A lone tryptophan stands out at the binding site of the target, a DUF1492 domain-containing protein from Streptococcus. The binder is a 68-residue minibinder with two helices. All structures and outcomes here are computed predictions, untested by experiment.

Target sequence: MKGQTFDSMPKSQSNDNRTEEMNIKAIDRIAELYQEIEKEYKEQEELVRAIEELEEPIENIVMRLLYIDGLPWSQIQRRLNCSNATIQRARDKAISHLSKIFDNNGSK

Starting design and first lead: MIDLLRRILRNAEELLELAEAVPGELSPEEREMVRRTEEIYSKTAKLLENFERNDRRAREERRGGRRR

This is the structural model for those sequences.
Amino acid sequence: MKGQTFDSMPKSQSNDNRTEEMNIKAIDRIAELYQEIEKEYKEQEELVRAIEELEEPIENIVMRLLYIDGLPWSQIQRRLNCSNATIQRARDKAISHLSKIFDNNGSK
Amino acid sequence: MIDLLRRILRNAEELLELAEAVPGELSPEEREMVRRTEEIYSKTAKLLENFERNDRRAREERRGGRRR
């Protein structure tokens, strides 16, 4: 029998619960995102530190000028008095060394 | 590296957008998360810009072996 009338629950009470639930979910999502951001930023800081700790002097300065300072290639060439090919080789070697560090980082 | 930096920026943008949706509901601790996220966003965006600019230039130099 479906023609029976019924007392409907207050709609505002149901809406208040859904709105409160949405706010709680948004705040929970903020906390989740923050945890992920800090984790990923720690990885970013580790990479920057690895660049700054490169043992080969030319690799160290080239990577810092290129990526940390963001200098144009021509300015790096003038500052270091190096050809573009020399800078490219130093960058490629540095990238190889950094890739090895992050592929084999079992203990830090 | 570029993928990591882009993920950070995407997550930071989402966090900041959510925070604007519930401005009066954030605790002091959560407001500090927002401030810290803004700081991270600024630093990460600068680093990403450096990587994208200088990675593109290095690729062009290698590809464009037509220098005089």

Residues belong to the binder unless marked as the target's.

## Design 1

Problem: What follows from N11V in helix 1 with F51D and R62K in helix 2?

Solution: Predicted affinity decreases sharply. No reliable complex emerges, so explanations are tentative. Valine cannot keep N11's hydrogen bond to target E40, and aspartate puts a charge where F51 lay against target Y67.

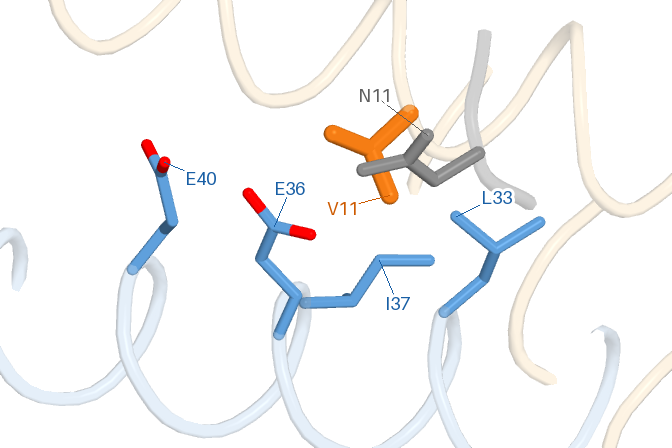
N11V near target L33, I37 and E40, with the old side chain gray, the new orange and target residues blue. Only one of the repeated predictions is pictured each time, with dashes for its possible hydrogen bonds; only those that persist from model to model count as bonds in the text.

## Design 2

Problem: How does helix 2 respond to T37I, I40M and F51I?

Solution: Predicted binding is reduced. The new isoleucine at 37 settles against target Y34 and I37, but M40 loses target I37. I51 still meets target Y67, though perhaps less snugly than a flat ring.

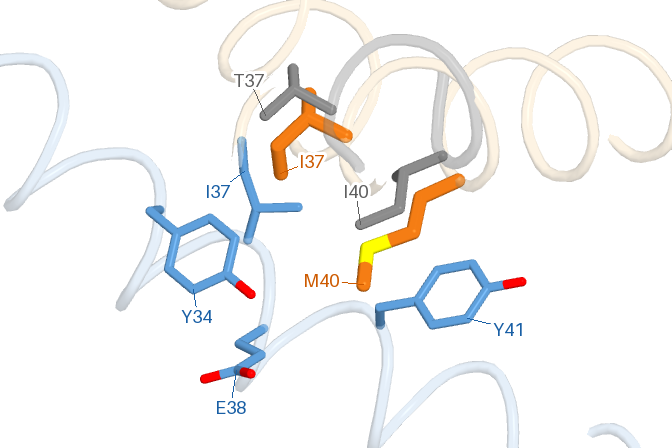
I40M and T37I beside target Y34, I37 and Y41.

## Design 3

Problem: What do T44D, L47F and N50T do to helix 2?

Solution: They reduce predicted binding. D44 still hydrogen-bonds to target Q44, and F47 gains target Y67. T50, however, drops N50's hydrogen bonds to the target backbone at Y67 and I68, possibly for lack of reach.

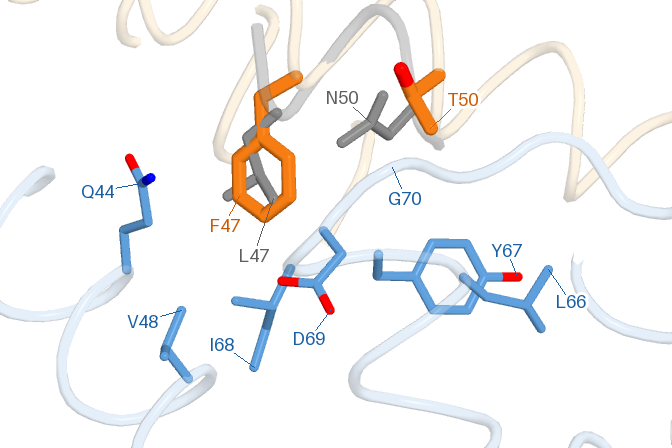
N50T and L47F with target Q44, Y67, I68 and G70.

## Design 4

Problem: Do R7N and N11H in helix 1, plus R36F in helix 2, alter binding?

Solution: Predicted binding is essentially unchanged. H11 preserves asparagine's contacts, and F36 still rests on target Y34. Salt bridges to target E40 and E38 vanish, perhaps offset by new loop contacts with target N23 and A26.

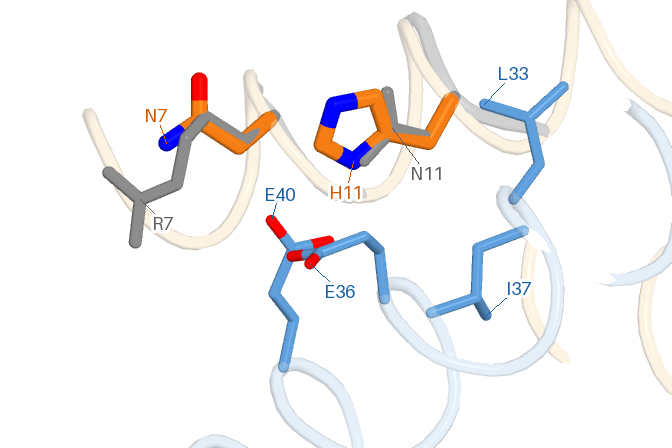
N11H and R7N near target L33, I37 and E40.

## Design 5

Problem: What happens when N11K and L15W in helix 1 accompany R36K?

Solution: Predicted affinity stays about level. K11 forms salt bridges with target E36 and E40, and W15 adds a hydrogen bond to the backbone of target I30. Losing R36's bridge to target E38 may cancel these gains.

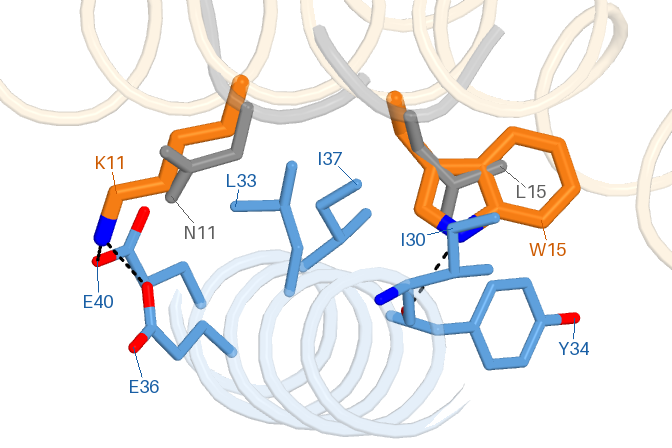
L15W and N11K among target I30, Y34, E36 and E40.

## Design 6

Problem: Helix 1 takes I8N, and helix 2 takes M33V and F51Q. What results?

Solution: Predicted affinity decreases. N8 adds hydrogen bonds to target E40 and Q44, while V33 and Q51 keep their partners. The contacts reveal no clear cause, though partly burying polar amides may be costly.

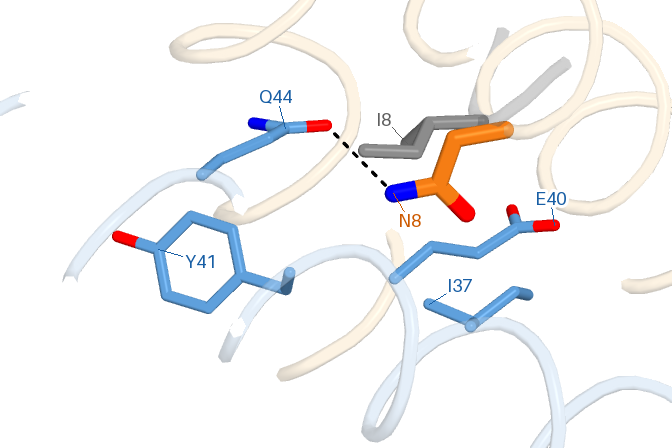
I8N beside target I37, E40 and Q44.

## Design 7

Problem: How does helix 1 fare with L4E, R7L and E14A?

Solution: Predicted binding is roughly unchanged. Salt bridges from R7 and E14 to target E40 and R29 disappear, and E4 sits near the like-charged target E43. These charge pairings may matter little, perhaps because water screens them.

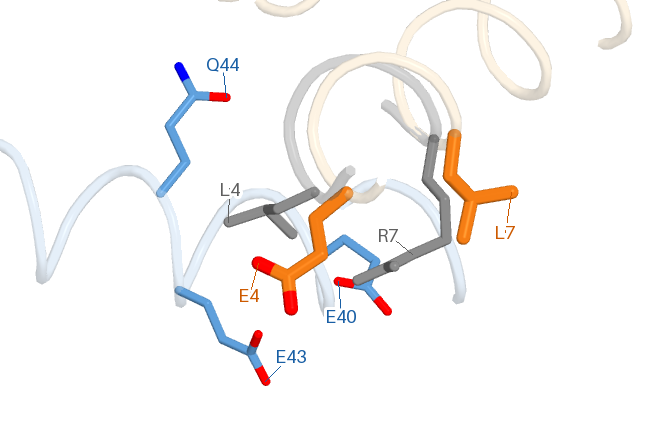
L4E and R7L facing target E40, E43 and Q44.

## Design 8

Problem: What comes of N11H with E25A in the connecting loop and N54Q in helix 2?

Solution: Predicted affinity increases, and this design becomes the current lead. A25 rests on target N23, where glutamate had no stable contact. Q54 keeps the hydrogen bond to target W73, and H11 the one to target E40. N11H also appears in neutral design 4, hinting at the other substitutions without isolating either.

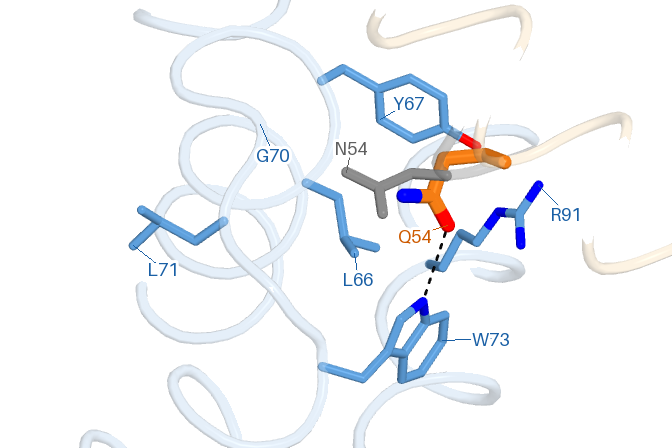
N54Q near target L66, Y67 and W73.

## Design 9

Problem: How does the current lead take M1L and L4I near its N terminus, with K43Q in helix 2?

Solution: Predicted binding is greatly reduced. L1 and I4 both lose target Q44, and I4 also loses target E40, suggesting that side-chain shape matters here. Q43 gains a hydrogen bond to target Y41, but L15 parts from target I37.

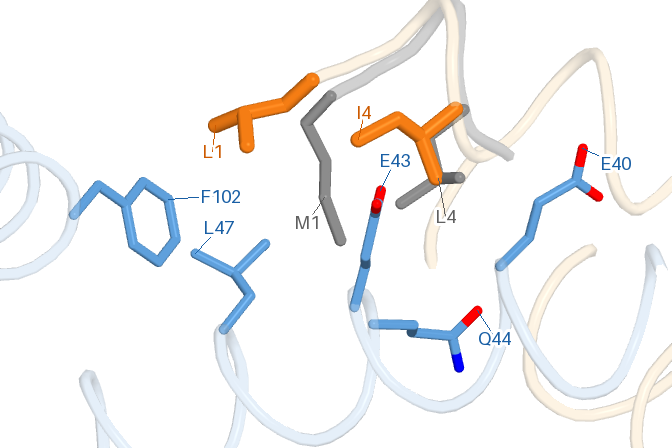
L4I and M1L with target E40, E43, Q44 and L47.

## Design 10

Problem: What is the effect of L5S and R7Q in helix 1 with L26Q in the loop?

Solution: Predicted affinity decreases. S5 and Q7 hydrogen-bond to target Q44 and E40, respectively, while Q26 loses leucine's faint contact with target I27 and I30. The polar bonds probably fail to repay the lost hydrophobic surface.

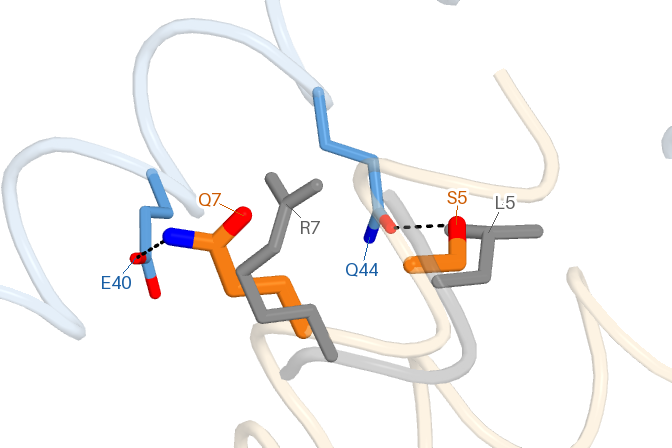
R7Q and L5S beside target E40 and Q44.

## Design 11

Problem: Where does L5F lead when helix 2 carries R36K and F51H?

Solution: To reduced predicted binding. F5 reaches target L47, but K36 lacks arginine's salt bridge to target E38. H51 stays on target Y67, where its smaller, more polar ring may fit less well.

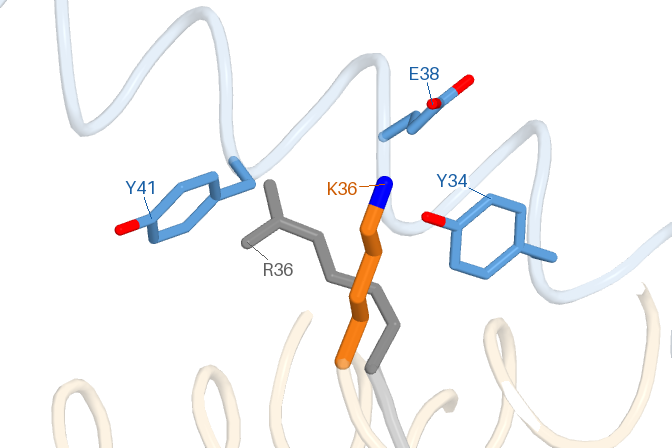
R36K near target Y34, E38 and Y41.

## Design 12

Problem: What do K43R, N50H and E61L bring to helix 2?

Solution: Predicted binding is improved, and all three pass into the current lead. H50 retains both hydrogen bonds to the target backbone and adds contact with target D69. L61 lies on target W73, a natural partner for leucine, where glutamate had no lasting contact. R43 only grazes the target, so the other two are likelier contributors.

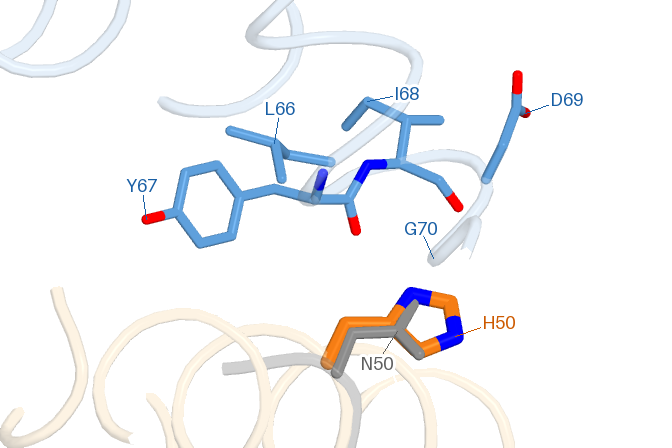
N50H against target Y67, I68, D69 and G70.

## Design 13

Problem: What if helix 1 receives L5P and I8H, and helix 2 R53N?

Solution: Predicted affinity decreases steeply. The binder shifts, with P5 and H8 leaving target Q44 for other partners, and N53 loses the hydrogen bond to the backbone of target G70. Proline may also distort helix 1.

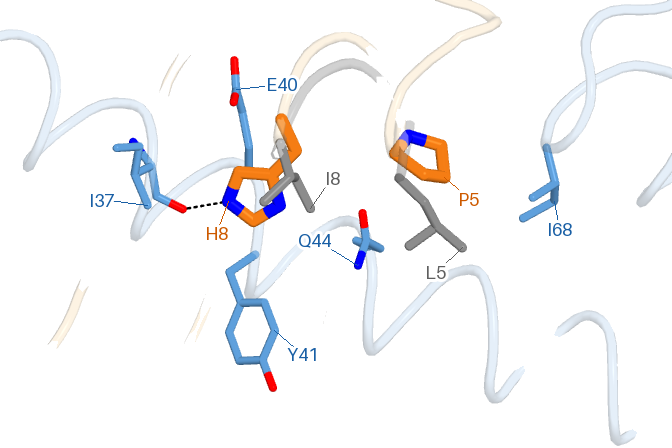
I8H and L5P near target E40, Q44 and I68, with the old binder laid onto the new pose.

## Design 14

Problem: How does the N-terminal end handle M1K, L4M and R7G?

Solution: Predicted binding is much reduced. The binder cannot be placed reliably, so its new contacts are unknown. Lysine plausibly suits target L47 and L98 less than methionine does, while glycine removes the bridge to target E40 and may loosen the helix.

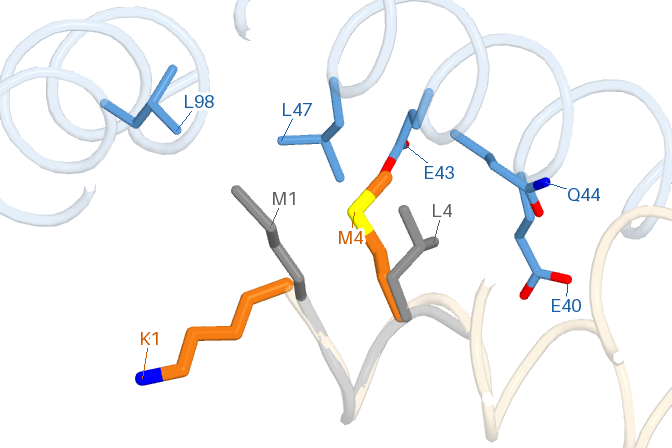
L4M and M1K near target E43, L47 and L98, with the variant laid onto the earlier pose.

## Design 15

Problem: What results from V22L in the loop with F51W and D55L in helix 2?

Solution: A large decrease in predicted affinity. L22 gains target A26, and W51 gains target I51 and M63. But L55 forfeits aspartate's hydrogen bond to target Y67 and salt bridge to target R91. I8, L15 and T44 also lose contacts, perhaps because the bulkier ring disturbs the fit.

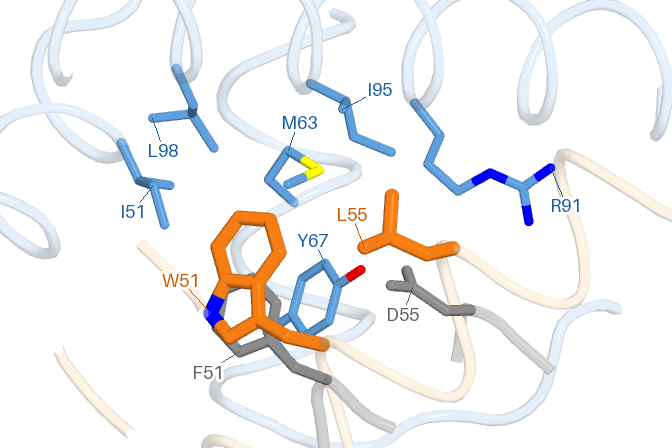
F51W and D55L among target I51, M63, Y67 and R91.

## Design 16

Problem: How does the current lead compare with a design carrying loop substitution A25M and helix 2 substitutions R53H and R57W?

Solution: The new design's predicted binding is reduced. M25 and W57 keep their partners, target N23 and W73. The shorter H53 no longer reaches the backbone of target G70, the likeliest cause.

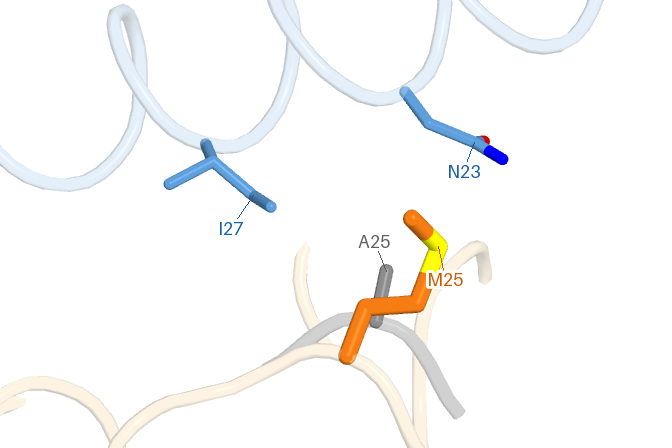
A25M beside target N23 and I27.

## Design 17

Problem: What does V22A in the loop do alongside R43Q and L47A in helix 2?

Solution: Predicted affinity decreases substantially. A22 only brushes target N23, and A47 loses target Q44. Although Q43 hydrogen-bonds to target Y41, I8 and L15 shed contacts, suggesting wider loosening.

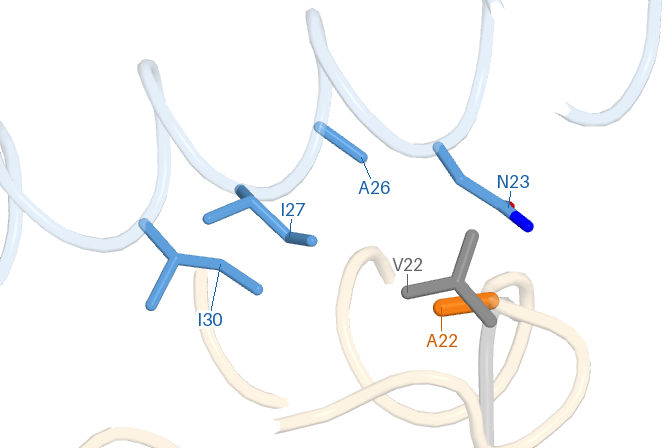
V22A near target N23, A26 and I27.

## What the target wants

The best is design 12, carrying N11H, E25A, K43R, N50H, N54Q and E61L. Its predicted binding is greatly improved over the start, and its interface is modelled with confidence.

Final sequence: MIDLLRRILRHAEELLELAEAVPGALSPEEREMVRRTEEIYSRTAKLLEHFERQDRRARELRRGGRRR

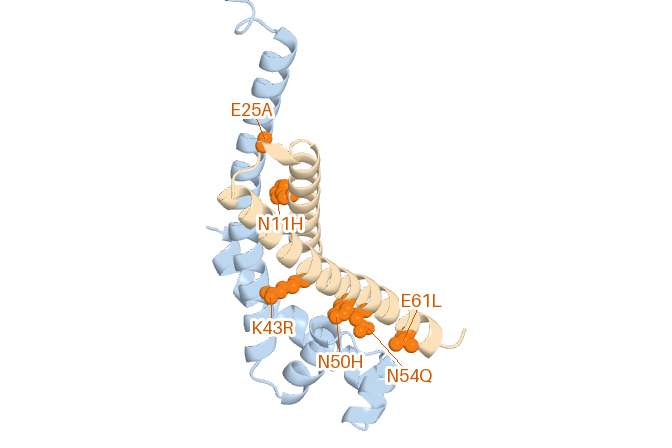
The final complex, with the target pale blue, the binder pale orange and side chains that differ from the start as orange spheres.

Because substitutions come in threes, preferences at single positions are inferences. Along the target helix from I30 to L47, the predictions favor a hydrophobic face built from M1, L4, L5, I8, L15, I40 and L47. In the loop, they favor the compact V22 and A25 against target N23.

Around target Y67 and W73, they favor nonpolar F51 and L61, with H50, R53 and Q54 donating hydrogen bonds to the target backbone and an acidic D55 facing target R91. Positions 7, 11 and 14 appear more tolerant.

The predictions argue against proline or glycine early in helix 1, shortening L47 or R53, and trading hydrophobic side chains at 5 and 8 for polar ones. Every design that replaces F51 also loses predicted affinity, even when the replacement touches more of the target.